The target is a protein from Verrucomicrobiota that contains a putative restriction endonuclease domain.

Target sequence: MSETYEEIVEGETYLRMPPGARHEVICTRLHELIAASLANIATTRLLPRRSVVQIASGTLVRPDLALVTVATGKVWLAAEIISSDDHRPDTVTKKQIYEELNIPRLWMIDPRYDNVEVYHGSQYGLMLKRILAGRETLTEQLLPTLQVTIAELFQA

The site centers on the target's strands, which offer hydrophobic side chains (Met127, Leu128, Ile131), polar ones (Asn115, Glu117, Tyr119) and backbone groups. Loops add Tyr113, Tyr124 and Glu136, and a helix adds Lys95 and Glu99.

The starting design is a helical minibinder of 69 residues: RDYEELRRGAFKVFNELQMLFLRFVKGPLAKVIREGGDEEDAREAFREFVRENRDEIEEIAEMEEEILA

Predicted complex (target, then binder):
């Protein structure tokens, strides 16, 4: 069953191929860990993967993972798992889109190299704060029980 | 004329270079080492990394020109 989906960036429609098996294993693993970390946090909601999120007029994205503030519906954390084919030169980078939103947190998860880049929003745009790999752990202050060992996230 | 503007610009340039270096080390280079590759494999990984990150590298060069203008 085909699961291609559309994203719209500044009025232009982009057809995205369905994610591969490894991408979805990682995505599921991350969703389970995040959902567990939200057990006692009523102010944040985890969206289903690739839910439509409107960034601006004419820009609709479908992030692999998104956390929204319940009171406002605003996304405060997004995570994107980079597919091996996302490095095409004519593709608008997701980082630019989230930078325009001034998203507080962005995680870029790269299965080519088994690492995670952690970005924080700031008055100067998205700041790359850490690059995590191996036995290092991904944490988030607003999710105090979350600990993700990077090697375990990427295990086959 | 503002010393604070120069300082912020220089800081941003050096921060971007440090992060770009770490992206190579913790990505392509780490993969070469993990898979038992040799020095030539690492050099090829660096060449590919530069190609893939050309836009960011050029952006950093443009920031330097603005600071020195």

Its first helix makes most of the contact with the target. Each step mutates the running best and is compared with it. All structures and changes in binding described here are predictions, and none has been measured.

## Step 1: Leu22Pro and Lys26Phe

With Leu22Pro and Lys26Phe together in the first helix, predicted affinity decreases, and neither is kept. In the starting design, Leu22 grazes the target's Ile131. Lys26 lies against Ile131, hydrogen bonds to its backbone, forms a salt bridge with target Glu136 and reaches target Asn115 through its own backbone.

The variant cannot be placed reliably on the target. Proline may distort the helix, and phenylalanine cannot form a salt bridge, but the two effects cannot be separated here.

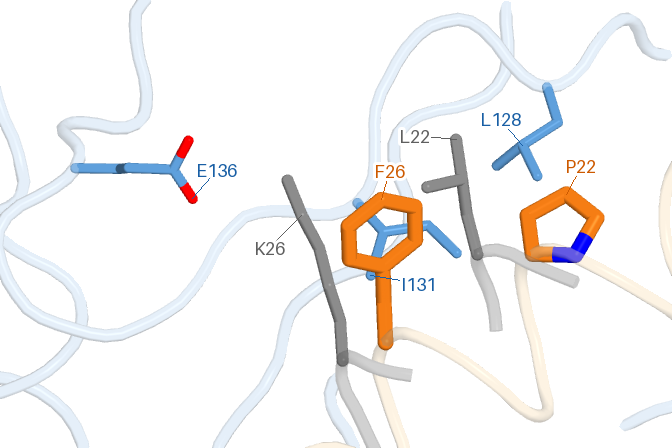
Leu22Pro and Lys26Phe near target Leu128, Ile131 and Glu136, with old side chains in gray, new ones in orange and target residues in blue. These views use one predicted model apiece and draw its polar contacts as dashes; the description keeps to bonds found in a majority of the models.

## Step 2: Pro28Phe

Pro28Phe underperforms in silico and is dropped. Pro28, in the first helix, rests against Tyr113 in a target loop, and with phenylalanine there the binding position becomes uncertain. Proline's compact ring often sits well on an aromatic face, and a much larger side chain may not fit the same space.

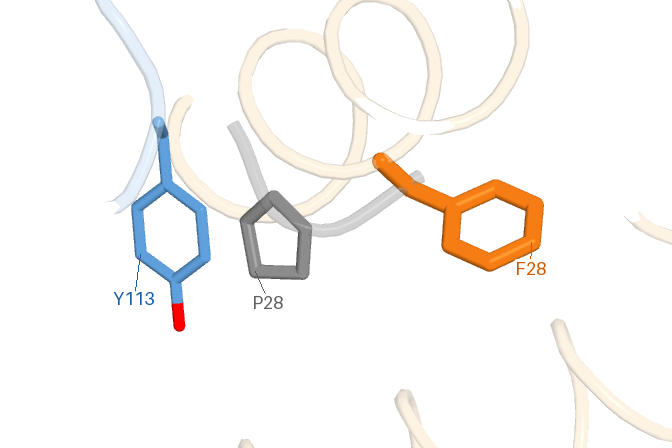
Pro28Phe beside target Tyr113, with the variant laid onto the earlier design's pose.

## Step 3: Leu22Phe

Leu22Phe leaves predicted affinity about the same, so the starting design remains the running best. Like leucine, phenylalanine only brushes the target's Ile131, suggesting that its extra bulk finds little to cover. Next door, the binder's Arg23 stops packing against target Glu117.

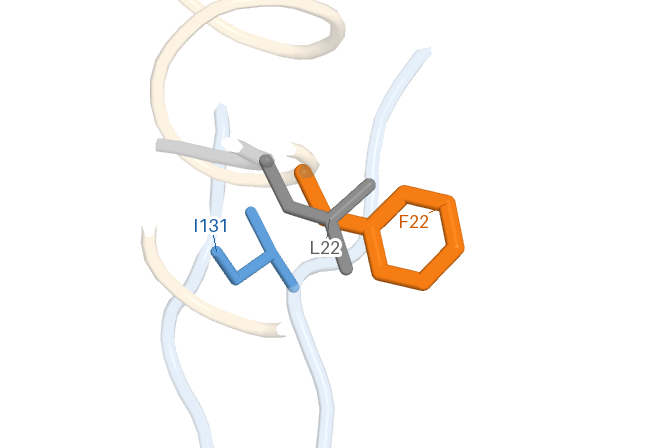
Leu22Phe next to target Ile131.

## Step 4: Pro28Leu

Pro28Leu brings a large predicted loss, and proline stays. In place of a complex with proline against target Tyr113, there is no dependable bound arrangement. Since both an aromatic and an aliphatic replacement fare poorly, hydrophobicity alone seems insufficient here. Proline's shape, or the constraint it puts on the backbone, probably matters.

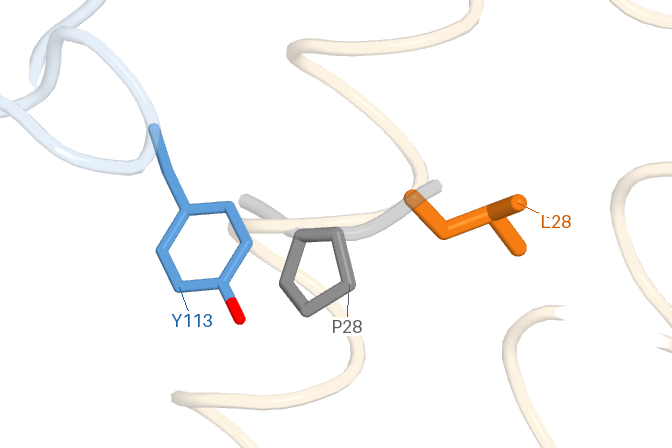
Pro28Leu next to target Tyr113.

## Step 5: Lys26Arg

Predicted affinity increases with Lys26Arg, which enters the running best. Arginine keeps the salt bridge to target Glu136, the packing against Ile131 and the backbone hydrogen bond to Asn115, although the bond to the Ile131 backbone is absent in this model.

Further along the site, the binder's Glu4 now hydrogen bonds and packs with target Tyr124, and its Phe11 meets target Gly125. The gain may reflect a small resettling of the whole helix more than a better contact at position 26.

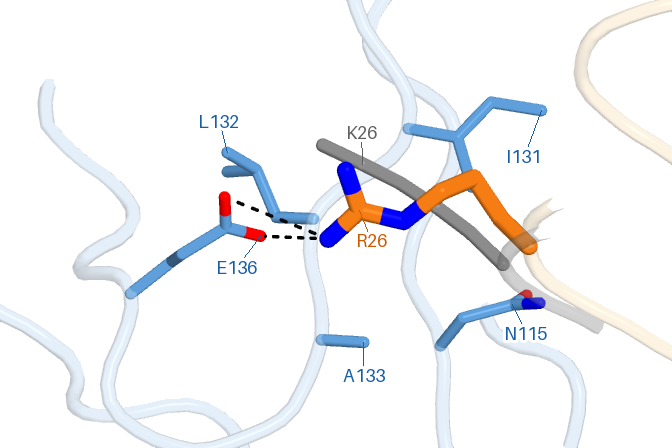
Lys26Arg among target Asn115, Ile131 and Glu136.

## Step 6: Phe11Ile

Computed binding goes up with Phe11Ile, and the mutation is carried forward. Phe11, early in the first helix, lies across target Tyr124, Gly125 and Met127, whereas isoleucine touches only Tyr124.

The binder's Asn15 now packs against Met127 but loses its hydrogen bond to the backbone of target Leu126, and Glu4 lets go of Tyr124. Like charges also draw close: binder Lys12 to target Lys95, and binder Glu16 to target Glu99. A smaller side chain may seat the helix more comfortably, but these mixed changes do not clearly explain the gain.

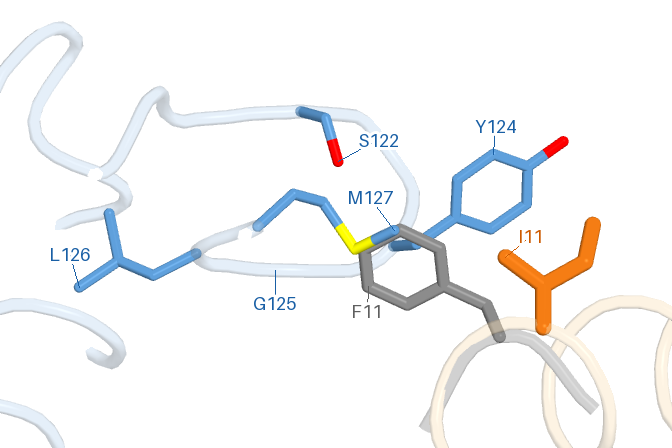
Phe11Ile beside target Tyr124, Gly125 and Met127.

## Step 7: Arg26His

Predicted affinity is far lower with Arg26His, so arginine is retained. In the running best, Arg26 pairs with target Glu136, lies against Ile131 and bonds to Asn115 through its backbone, and the hydrogen bond to the Ile131 backbone is present again. The histidine variant has no well-defined placement. Being shorter and mostly uncharged, histidine is probably a poor partner for the glutamate.

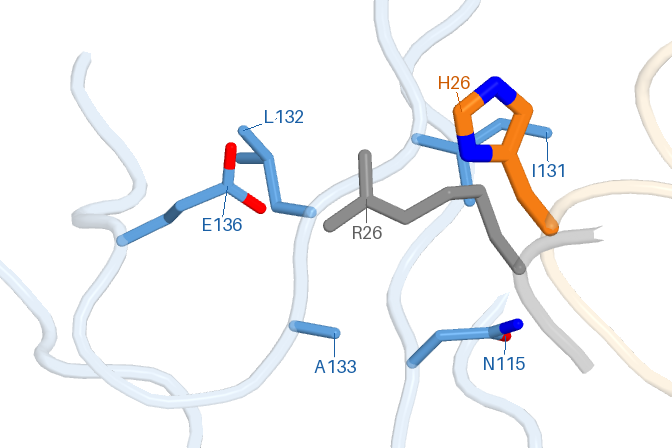
Arg26His with target Asn115, Ile131 and Glu136.

## Step 8: Glu52Ile

Glu52Ile, in the second helix, causes a large predicted loss and is discarded. Glu52 forms a salt bridge with the target's Arg112, while the variant's position on the target is left in doubt. Isoleucine removes the countercharge and puts a nonpolar group in a polar setting, either of which could contribute.

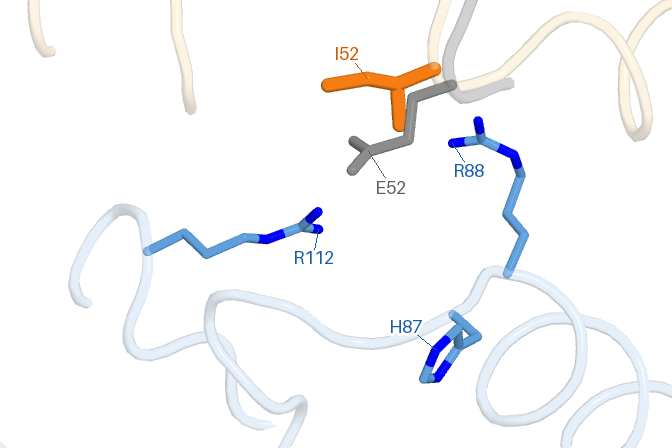
Glu52Ile near target His87, Arg88 and Arg112.

## Step 9: Arg26Val

With Arg26Val, computed binding goes down sharply, and the running best stands. No trustworthy complex emerges to compare with arginine's hold on target Asn115, Ile131 and Glu136. Valine is hydrophobic like Ile131, but it is short and uncharged, so it presumably cannot stand in for a side chain that both lies along Ile131 and pairs with Glu136.

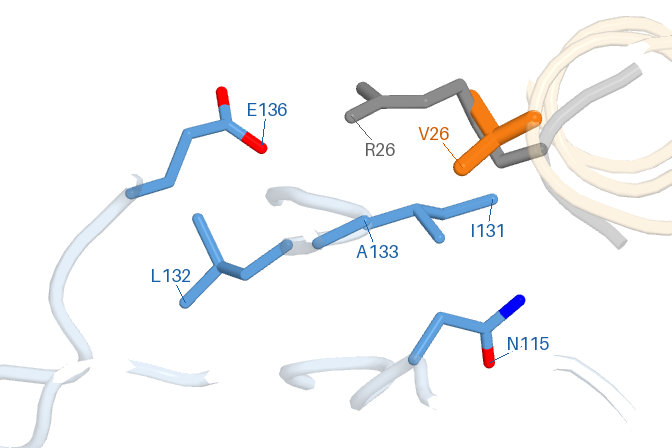
Arg26Val with target Asn115, Ile131 and Glu136.

## Step 10: Glu59Asp

Predicted affinity is lower with Glu59Asp, which is not kept. From the second helix, Glu59 hydrogen bonds to target Gln96. Aspartate has the same charge but makes no lasting contact, probably because it is one methylene shorter.

The binder's Asn15 also loses its hydrogen bond to the backbone of target Leu128. Binder Lys12 is no longer close to the like charge of target Lys95, but that relief apparently does not compensate.

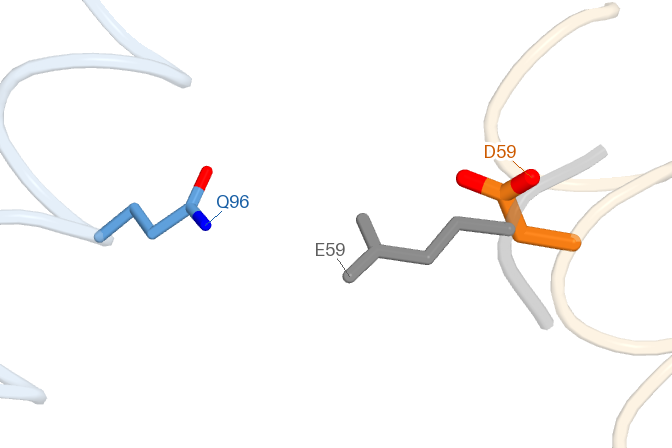
Glu59Asp next to target Gln96.

## Step 11: Arg26Met and Glu59Val

The pair Arg26Met and Glu59Val underperforms by a wide margin in silico and is set aside. Methionine preserves the packing against target Ile131 and the backbone bond to Asn115, but gives up the Glu136 salt bridge and the bond to the Ile131 backbone. Val59 loses the link to target Gln96.

Elsewhere, binder Lys12 leaves both its salt bridge with target Glu99 and its like-charge neighbor Lys95, and Asn15 loses its bond to the target's Leu128 backbone. The result fits a need for positive charge at position 26, though it cannot be assigned to either mutation alone.

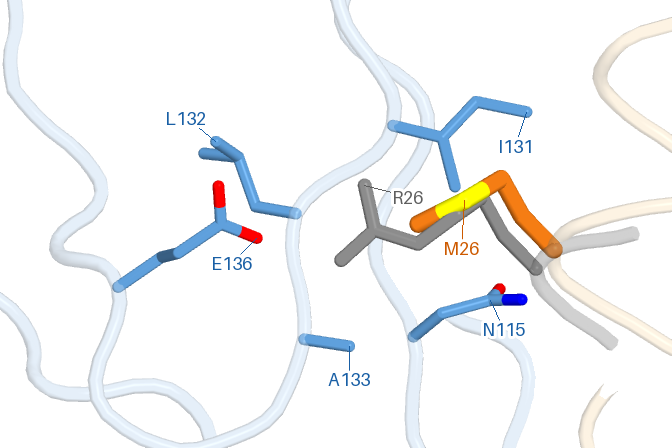
Arg26Met among target Asn115, Ile131 and Glu136.

## Step 12: Met19Val

Met19Val gives a predicted gain and joins the running best. Met19, in the middle of the binding face, touches target Lys95, Tyr119 and Leu128, and valine keeps only Leu128.

Its neighbors do better, however. Binder Ile11 reaches target Met127, Asn15 regains its hydrogen bond to the target's Leu126 backbone, and Lys12 is no longer near target Lys95. A plausible reading is that the compact side chain lets the helix settle against the strand, which is worth more than methionine's wider reach.

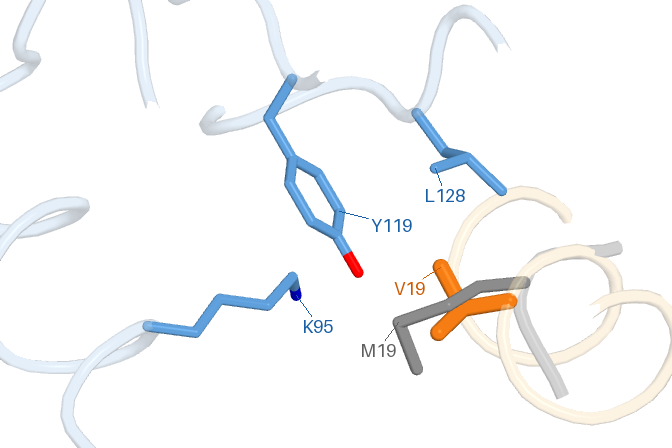
Met19Val with target Lys95, Tyr119 and Leu128.

## Step 13: Arg43Leu

Computed binding is essentially unchanged by Arg43Leu, and the mutation is not adopted. Neither side chain at this second-helix position holds a contact with the target. A salt bridge appears between binder Asp55 and target Arg88, with no evident benefit.

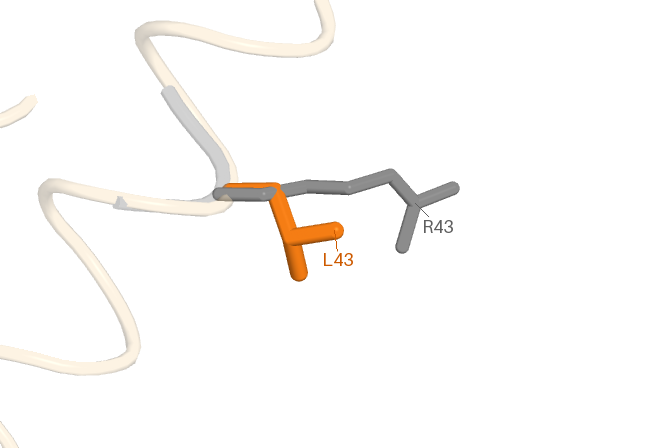
Arg43Leu, with no target residue close enough to be drawn.

## Step 14: Gln18Lys and Glu64Ile

Together, Gln18Lys and Glu64Ile outperform the running best in silico, and both are carried forward. Gln18, in the first helix, only skims target Leu128. Lysine packs against that residue and hydrogen bonds to its backbone, as suits a long aliphatic chain ending in an amine.

Position 64, in the second helix, has no persistent target contact before or after. The contacts point toward Lys18, but neither mutation is tested alone, so the source of the gain stays open.

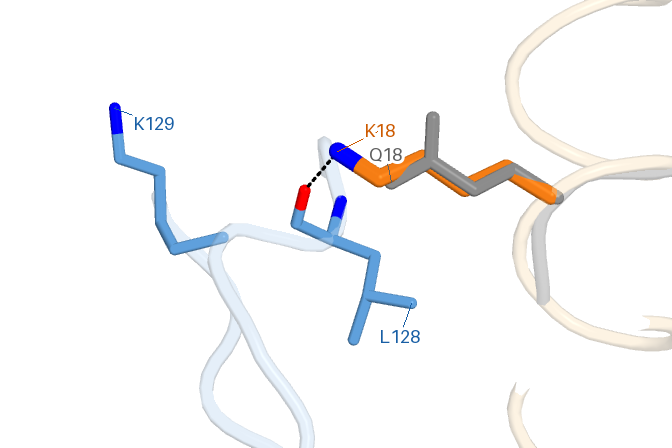
Gln18Lys beside target Leu128 and Lys129.

## Step 15: Phe14Ala and Glu59Lys

Predicted affinity holds about level with Phe14Ala and Glu59Lys, and neither is kept. Position 14 in the first helix and position 59 in the second make no stable target contact in either design. Glu59 has by now lost its bond to target Gln96, which may be why a charge reversal is tolerated here although the milder mutation in step 10 is not.

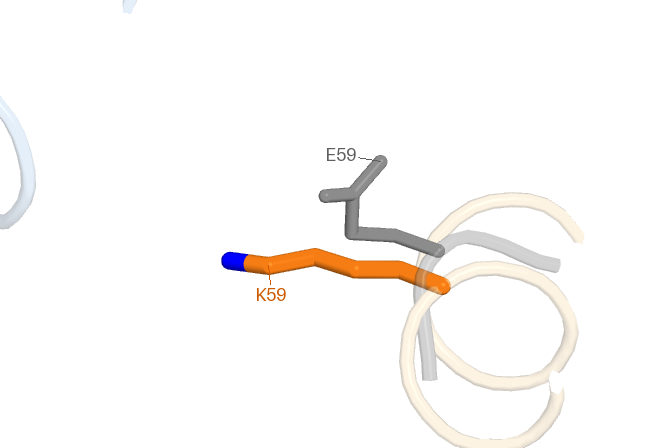
Glu59Lys, with no target residue near enough to be drawn.

## Step 16: Arg26Lys

Arg26Lys, a return to the starting residue, makes no clear difference to predicted affinity, so arginine stays. Lysine reproduces its interactions with target Asn115, Ile131 and Glu136. Arginine's advantage in step 5 therefore seems to depend on the rest of the design, and in this setting either long, positive side chain serves.

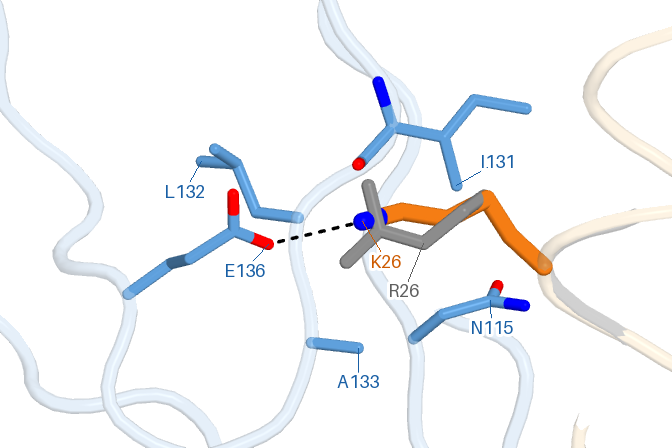
Arg26Lys among target Asn115, Ile131 and Glu136.

## The resulting design

The overall best comes from step 14 and carries Phe11Ile, Gln18Lys, Met19Val, Lys26Arg and Glu64Ile. Its predicted affinity is far higher than that of the starting design, and its interface is modelled with confidence.

Final sequence: RDYEELRRGAIKVFNELKVLFLRFVRGPLAKVIREGGDEEDAREAFREFVRENRDEIEEIAEMIEEILA

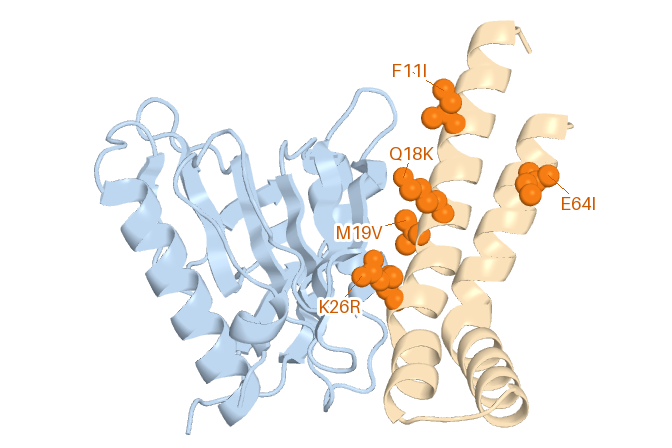
The whole final complex, with the target in pale blue, the binder in pale orange and side chains that differ from the start as orange spheres.

## What this target wants from a binder

The predictions favor a helix laid along the target from Tyr124 to Ile131. Compact, branched hydrophobic residues do better than the larger originals at binder positions 11 and 19, with Ile11 against target Tyr124 and Met127, and Val19 against Leu128. Leu22 covers target Leu128 and Ile131, while the binder's Arg7, Arg8 and Lys12 gather around Tyr124. Polar side chains engage the target's backbone, Asn15 at Leu126 and Leu128, and Lys18 at Leu128.

Complementary charges border this packing. Binder position 26 calls for arginine or lysine, long enough to lie along target Ile131 and pair with Glu136. Binder Arg23 pairs with target Glu117 and hydrogen bonds to Tyr119, and binder Glu16 pairs with target Lys95, although neither position is varied. Pro28 and Lys31 of the binder rest on target Tyr113.

The predictions disfavor uncharged residues at position 26 and larger hydrophobic ones in place of Pro28, and proline at 22 is suspect. Polar residues of the second helix are best left alone while they engage the target, as Glu52 and Glu59 do in earlier designs though not in the final one. Mutating only positions that make no target contact brings little predicted change.